Editing a nanobody against the sugar 3,4-ketoisomerase QdtA cupin domain-containing protein

The target was the sugar 3,4-ketoisomerase QdtA cupin domain-containing protein, or possibly one domain of it.

Target sequence: MKILQGGFFEDHRGIVSFNNLLDLNLVKRMYVIENIDKEICRAWQGHQIEKRWFVAVNGLFEIKVVKIDDFKTPSDKLESESFVLKGKSMDSLYIEEGHATSIQALEPNSKLVVFSDYNLGEIKDDYKFDSQKWKH

Starting nanobody, numbered sequentially along the chain: EVQLVESGGGLVQAGGSLRLFCAASGFTFSKYLIAWLRQAPGKRREWVALITSNGQIFYADSVKDRFTISRDNAKNTVSLQMNSLKPEDTAIYFCARFGGNTKPLWGQGTQVTVSS

The two are predicted to dock like this:
């Protein structure tokens, strides 16, 4: 996992927020996760092959990441690493293949853009694990 | 039963200081992201400061260099030192726990009022 630092520029007209380190040549699809008042944590989504880039475009998110030892029978004792993404900074969390993620909004109206290096339906690479499997 | 309880709110003159406390019971809060948020009358709830499970600290731009979050693992508390208070800091301040892969746990809030 790696933080690709974003930035912003502000003048009398407003703000331009950007990320110049995320290589869009690698990206084949994107989607947006937007909070619903009733559902604020999404855990655990794993990908054995897909790479992902997370960018908060509004609000605040905690992203927890676990490196998976065995996608068929992962250990219950794996440890997570916590990252915070802020909308204004436009930092990107880059996640290599072989990881699972937990996504939690820390404030209302938070929006997270997710990029992937595979087209929808191109591969079968969606692994779901119980939300309480790695609760730390 | 898991709980968060805020304390330390009150009335203070502009330029003054207050220290808020958040006490946790029923869990080891050092394993979680703990945040302070605030809600002013007629405004949306906004984050103020947070400390992650691995000890990283973040502040909203509006309070940077005036507010300090800290964690005391021995007392199972998180505190928010608020210096150089402004009338714009007037709000109900909430302590919250994130990172349990469930809905966040909220305290009931403590009122901070900064008079001019």
């Amino acid at each position: 996992m790696k933080i690709l630092q974003g930035g912003f520029f502000e003048d009398h007209r407003g703000i331009v927020s950007f990320n110049n380190l995320l290589d869009l040549n690698l990206v084949k699809r994107m989607y947006v996760i937007e909070n619903i008042d009733k559902e604020i944590c999404r855990a655990w989504q794993g990908h054995q092959i897909e790479k992902r880039w997370f960018v908060a475009v509004n609000g605040l998110f905690e992203i927890k990441v676990v490196k998976i030892d065995d996608f068929k029978t992962p250990s219950d004792k794996l440890e997570s690493e916590s990252f915070v993404l802020k909308g204004k900074s436009m930092d990107s969390l880059y996640i290599e293949e072989g990881h699972a993620t937990s996504i939690q909004a820390l404030e209302p109206n938070s929006k997270l853009v997710v990029f992937s290096d595979y087209n929808l339906g191109e591969i079968k690479d969606d692994y779901k694990f119980d939300s309480q499997k790695w609760k730390h | 039963e898991v709980q968060l309880v805020e304390s330390g709110g009150g009335l203070v003159q502009a330029g003054g200081s207050l220290r808020l406390f958040c006490a946790a019971s029923g869990f080891t809060f050092s394993k979680y992201l703990i945040a302070w948020l605030r809600q002013a009358p007629g405004k949306r709830r906004e984050w103020v400061a947070l400390i992650t499970s691995n000890g990283q600290i973040f502040y909203a731009d509006s309070v940077k260099d005036r507010f300090t979050i800290s964690r005391d693992n021995a007392k199972n508390t998180v505190s928010l030192q608020m210096n150089s208070l402004k009338p714009e800091d007037t709000a109900i301040y909430f302590c919250a726990r994130f990172g349990g892969n469930t809905k966040p746990l909220w305290g009931q809030g403590t009122q901070v009022t900064v008079s001019s």

All structures and outcomes were computed predictions; binding was never measured.

Round 1 tried N54D+N101G+T102V+K103P, and predicted affinity decreased. In the binder's CDR3 loop, Asn101 had nestled against the target's Cys41, Ala43 and Trp44 while hydrogen bonding to Lys64, Ser102 and the backbone of Ser131 and Trp134. Removing that side chain was a plausible cost, but the variant could not be placed reliably, and any of the edits might have contributed.

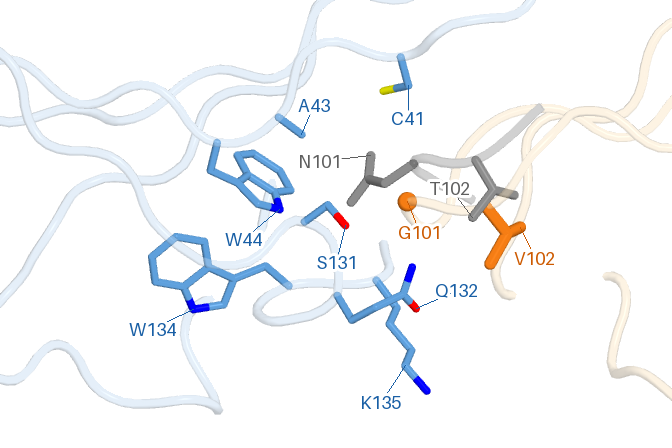
N101G and T102V near target Cys41, Trp44 and Ser131, with old side chains gray, new ones orange and target residues blue. Here and below, any dashes link polar atoms that lie close in one sampled model; a bond that most other predictions lack is treated as absent in the text.

Round 2 made F29V in CDR1, which came out ahead of the starting design in the prediction and was kept. Neither phenylalanine nor valine touched the target consistently, so the contacts did not explain the gain.

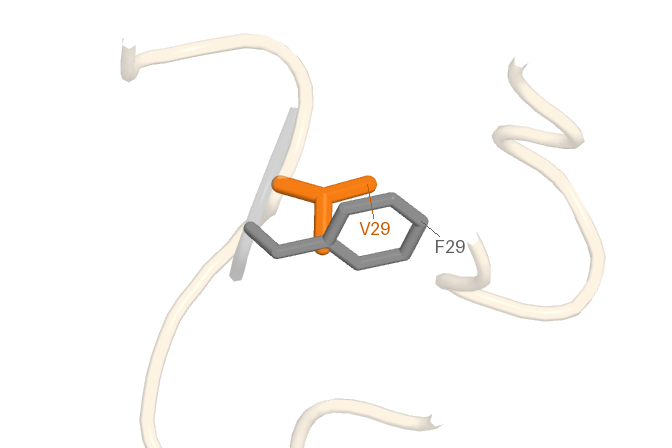
F29V, with no target residue close enough to draw.

In round 3, K31N+Y32L+L33Y+K103N was expected to reduce affinity greatly. The binder's Lys31 and Tyr32 had rested against target His136, Leu33 against target Glu62 and Leu106, and Lys103 against target Glu39. Tyrosine may have fitted poorly in the leucine's place, although no dependable complex emerged to show it.

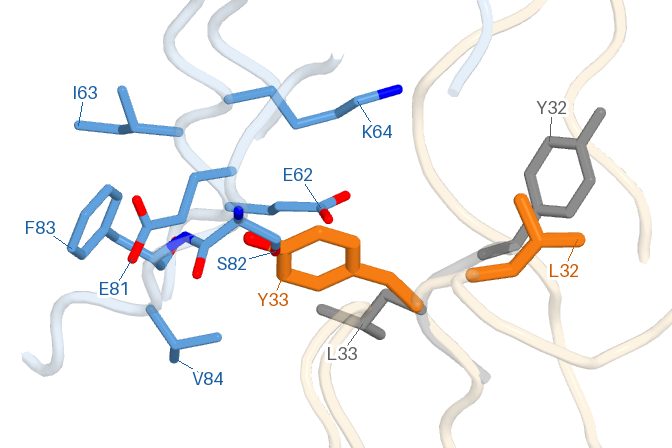
L33Y and Y32L laid onto the earlier pose, near target Glu62, Lys64 and Ser82.

Round 4 introduced T52N in CDR2, and predicted affinity increased. Threonine had only grazed Ser82 and Val84 on a target strand. Asparagine lay against Ser82 and hydrogen bonded to both its side chain and its backbone, probably because the amide reached farther than threonine's hydroxyl. Although binder Tyr32 loosened from target His136, F29V+T52N became the best design so far.

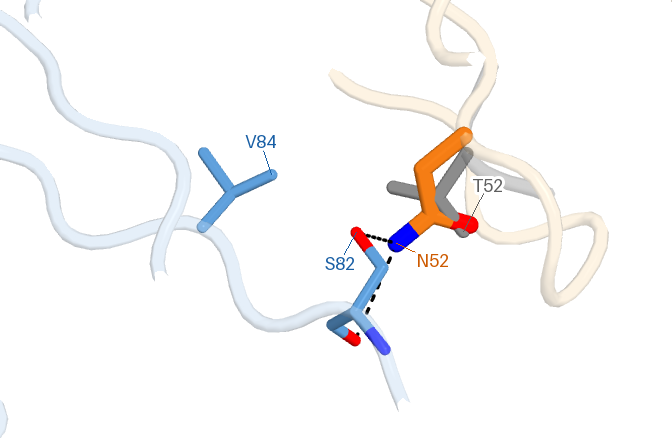
T52N beside target Ser82 and Val84.

With G100L, round 5 gave what was expected to be a much weaker binder. Gly100 in CDR3 had made a backbone hydrogen bond to target Gln132, whereas the variant had no clear binding position. Glycine takes little room and permits unusual backbone angles, and the loop may have needed either property.

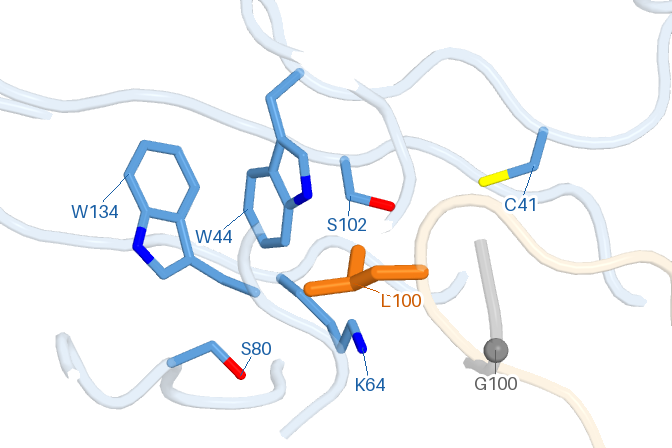
G100L laid onto the earlier pose, near target Trp44, Lys64 and Trp134.

Round 6 combined F58V+T102V+K103P+P104V and came out far behind in the prediction. Binder Phe58 had covered target Val84, and the backbone of binder Thr102 had bonded to target Gln104. The new contacts were uncertain. Because proline restricts the backbone, moving it from position 104 to 103 could have reshaped CDR3.

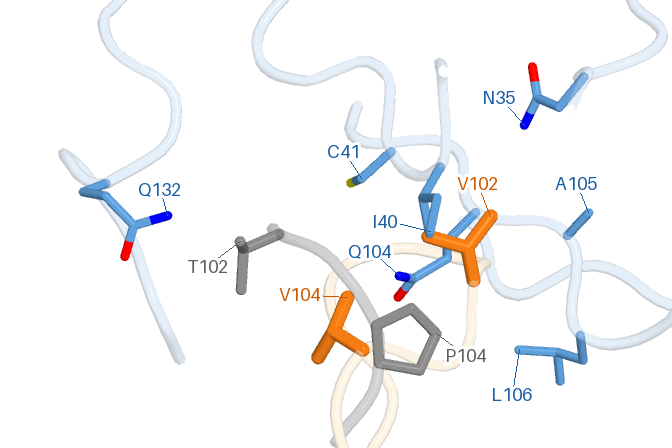
T102V and P104V laid onto the earlier pose, near target Cys41, Gln104 and Leu106.

Round 7 tested K31S+N54K+G99K+K103F, and predicted affinity decreased sharply. The backbone of binder Gly99 had hydrogen bonded to the target's Glu62, Lys64 and Gln104. A lysine might have obstructed that close approach, but with several edits and no reliable structure, the cause stayed open.

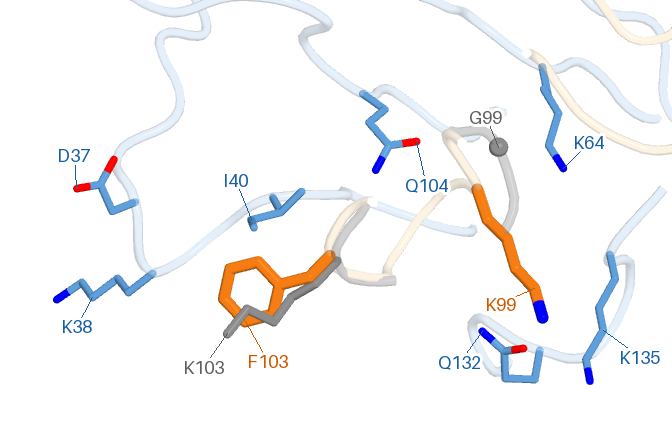
G99K and K103F laid onto the earlier pose, near target Lys38, Lys64 and Gln104.

In round 8, N54V alone was expected to reduce affinity substantially. In the best design so far, Asn54 in CDR2 touched target Ser82 and bonded to its backbone; the valine variant found no convincing placement. Asparagine and glycine readily adopt turn conformations that valine resists, so loop shape may have mattered more than the bond.

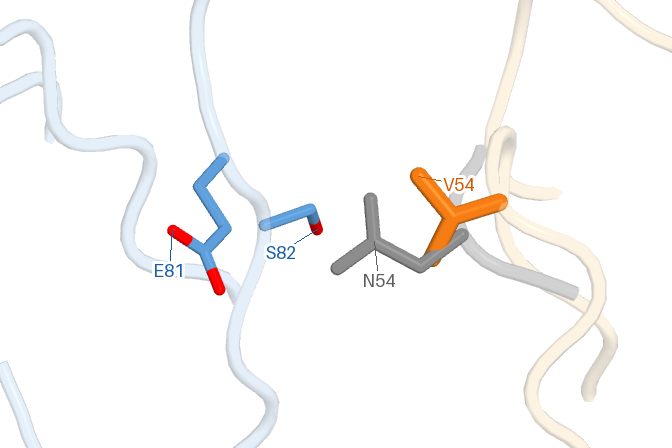
N54V beside target Glu81 and Ser82.

Round 9 made F98Q in CDR3, with a large decrease in predicted affinity. The phenylalanine ring had lain across target Gln104 and Leu106, and without it the complex was poorly defined. A flexible, polar glutamine was presumably a poor substitute for a flat, nonpolar face.

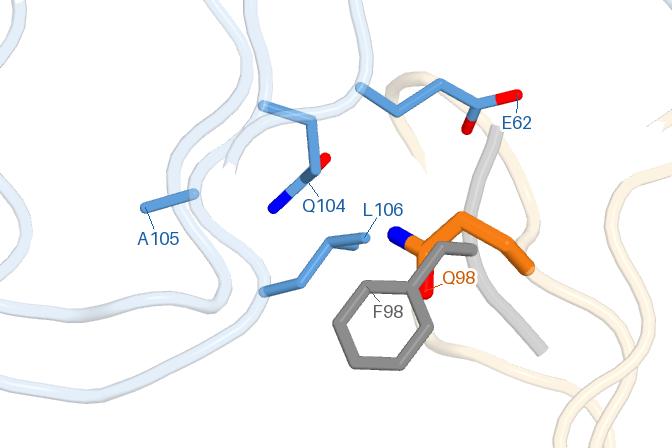
F98Q near target Gln104 and Leu106.

The edit in round 10, L33I, came out far behind in the prediction. Leu33 in CDR1 had fitted against target Glu62 and Leu106, but its isomer yielded no trustworthy arrangement. Isoleucine is similarly hydrophobic and branches closer to the backbone, which suggested that this position depended on shape.

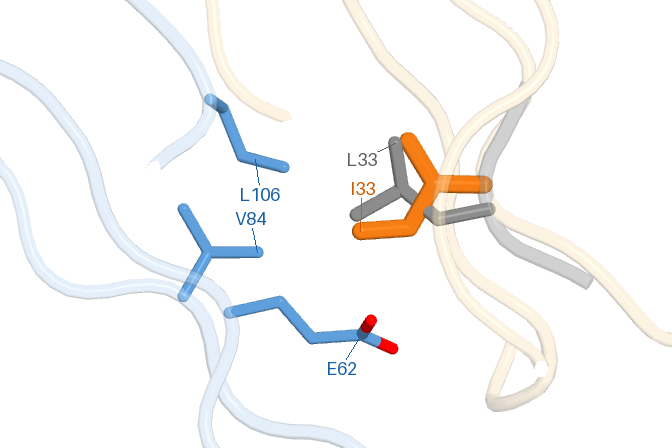
L33I near target Glu62, Val84 and Leu106.

Round 11 took N101G on its own, and predicted affinity decreased. Glycine merely brushed the target's Cys41, Ser131 and Gln132, giving up the asparagine's hydrogen bonds and its fit against target Ala43 and Trp44. The small amide therefore appeared to anchor CDR3 in a pocket offering both polar partners and nonpolar surface.

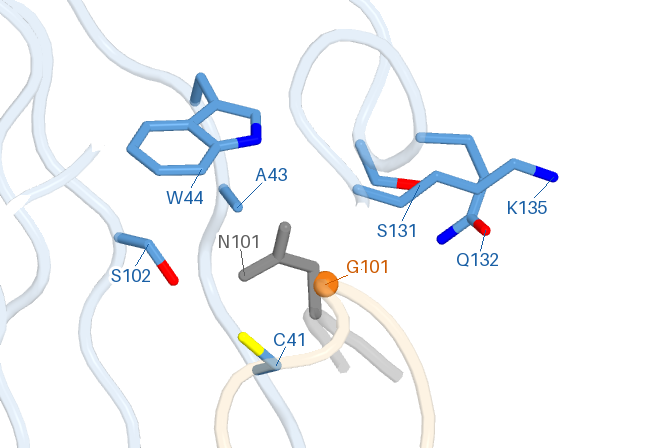
N101G among target Ala43, Trp44, Ser102 and Ser131.

In round 12, L50Q was expected to make a far weaker binder. Leu50 in CDR2 had made only light contact with target Leu60, Val84 and Leu106, and the variant's position was unresolved. All three neighbors are hydrophobic, so an amide there may have lost its water without finding hydrogen bond partners.

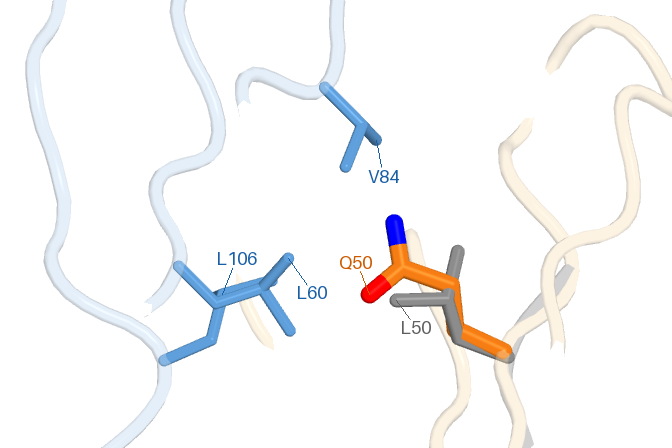
L50Q laid onto the earlier pose, near target Leu60, Val84 and Leu106.

Round 13 brought together K31R+N54K+Y59K+F98L, and predicted affinity decreased steeply. The original residues had met target His136, Ser82, Lys86 (faintly) and the Gln104 and Leu106 pair, respectively. No credible complex remained. Losing the ring at binder position 98 echoed round 9, though its share could not be separated.

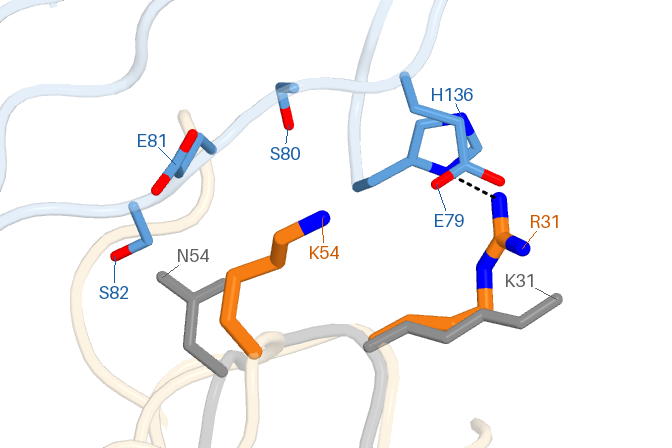
N54K and K31R near target Glu81, Ser82 and His136.

Round 14 tried G100P, which was expected to reduce affinity heavily. Proline pressed against target Trp44 and Lys64, but the backbone bond to target Gln132 vanished. Binder Gly99 also lost its bonds to target Glu62 and Lys64, and binder Asn101 left target Ala43. The added packing apparently could not repay the disturbance to the loop.

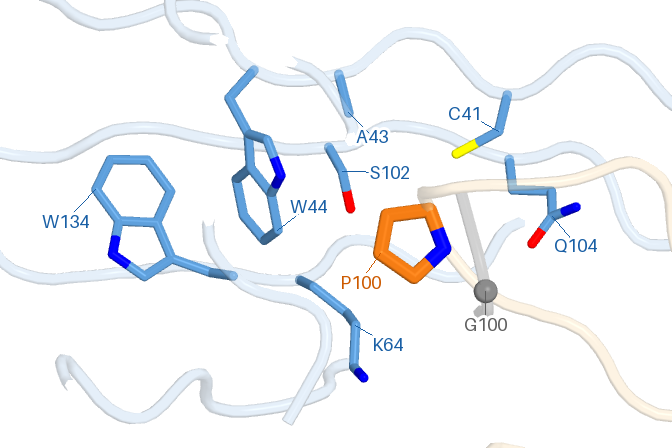
G100P near target Trp44 and Lys64, with the old binder laid onto the new pose.

In round 15, K31R+S53Y+F58Y+T102V finished far behind in the prediction. Where binder Ser53 had skimmed target Ser82, tyrosine reached the target's Lys64, Ser82 and His136 and bonded to Ser80. Binder Tyr58 and Val102 preserved the earlier contacts. However, the binder's Arg31 scarcely met target His136, Asn54 stopped packing on target Ser82, and Gly99 lost its bond to target Glu62. The new contacts may have come at the expense of better ones.

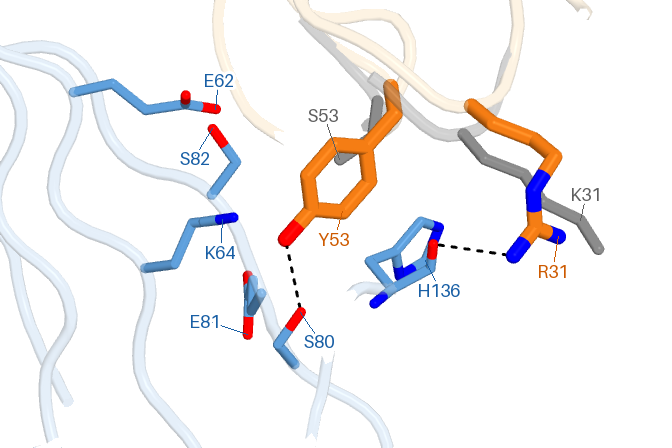
S53Y and K31R near target Lys64, Ser80, Ser82 and His136.

Round 16 made G99P, and predicted affinity decreased greatly. Glycine's backbone bonds to target Glu62, Lys64 and Gln104 gave way to glancing contact with Gln104 and His136, and binder Gly100 lost its bond to target Gln132. Gains elsewhere, including a bond from binder Trp47 to target Glu107, did not compensate. Proline's rigid ring and missing backbone NH were likely reasons.

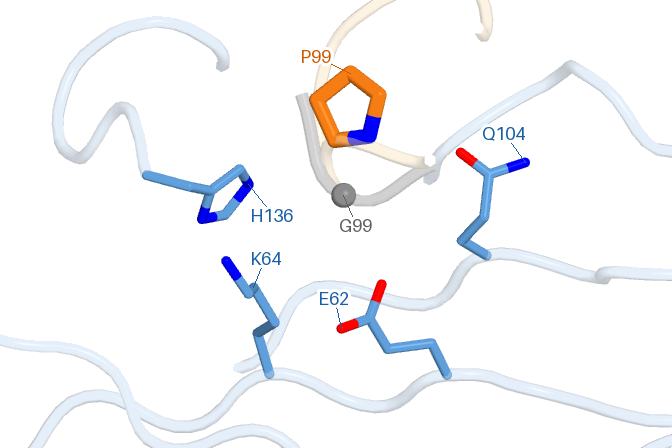
G99P near target Glu62, Lys64 and Gln104.

The round 17 variant, K31R+Y32K+F58R+N101R, was expected to be a much weaker binder. It put arginines where binder Phe58 had covered hydrophobic target Val84 and binder Asn101 had filled the pocket by target Trp44. Long, charged side chains plausibly suited neither site, though the modelled complex was too uncertain to tell.

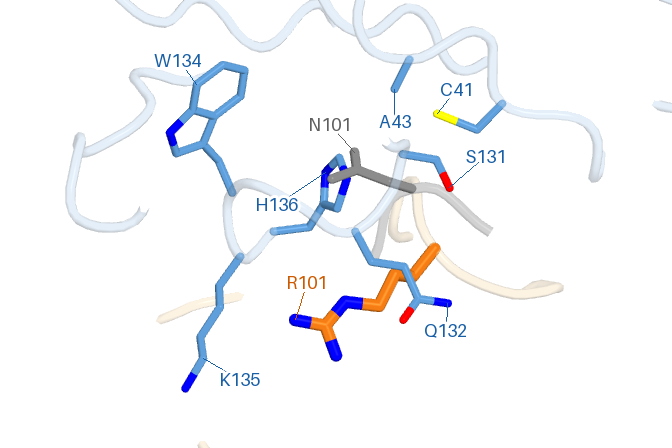
N101R near target Cys41, Ala43, Ser131 and Trp134.

Round 18 added L50V+N54G+F58V+F98Y to the best design so far, still F29V+T52N; the set was expected to enhance affinity and was kept. The binder's Val50 settled against target Val84, Val58 met target Val84 and Lys86, and Tyr98 kept a ring on target Gln104 and Leu106. Binder Trp47 gained packing and a hydrogen bond with target Glu107, and binder Asn52 reached target Val84. Meanwhile, binder Gly54 made no lasting contact, and Gly99 lost its bond to target Gln104. Smaller CDR2 side chains may have let the surfaces sit closer, but no single edit could be credited.

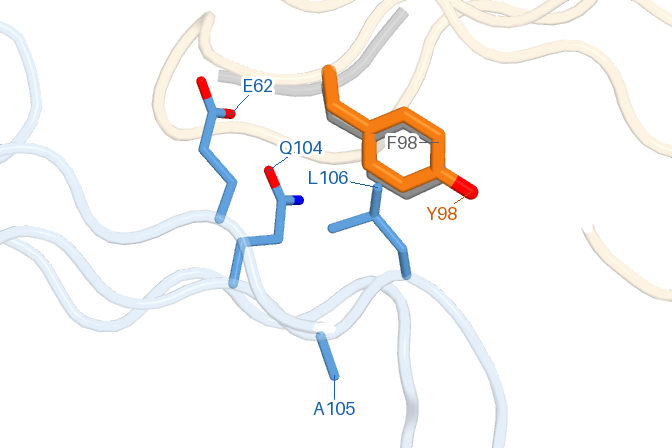
F98Y near target Glu62, Gln104 and Leu106.

The best design overall carried F29V+L50V+T52N+N54G+F58V+F98Y and came out far ahead of the start in the prediction.

Final sequence: EVQLVESGGGLVQAGGSLRLFCAASGFTVSKYLIAWLRQAPGKRREWVAVINSGGQIVYADSVKDRFTISRDNAKNTVSLQMNSLKPEDTAIYFCARYGGNTKPLWGQGTQVTVSS

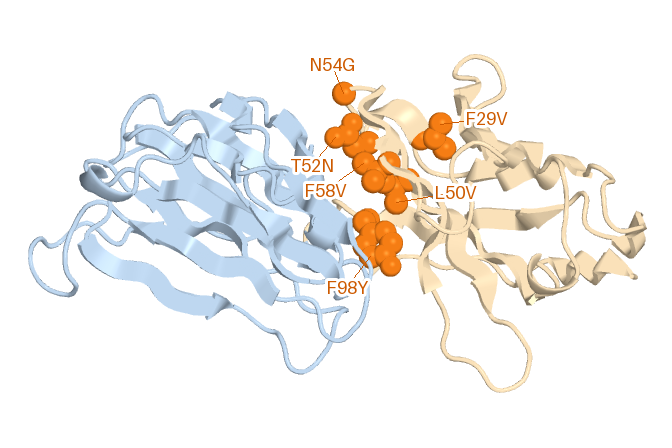
The whole final complex, with the target pale blue, the binder pale orange and side chains that differ from the start as orange spheres.

Against this target, the predictions favored a CDR3 with an aromatic ring at 98, glycines at 99 and 100 for close backbone hydrogen bonding, and asparagine at 101 in the pocket by target Trp44. In CDR2 they favored asparagine at 52 to bond with target Ser82 and, as a group, compact hydrophobic residues at 50 and 58 around target Val84 with glycine at 54. CDR1 did best with valine at 29 and with leucine at 33 against target Glu62 and Leu106. The binder's framework residues Trp47 and Asp61, never edited, completed the modelled interface, the latter through salt bridges to target Lys86 and Lys88.

The predictions disfavored bulk or proline at the binder's two CDR3 glycines, glutamine on the hydrophobic contacts at 50 and 98, branching near the backbone at 33 and 54, and removal of the Asn101 side chain.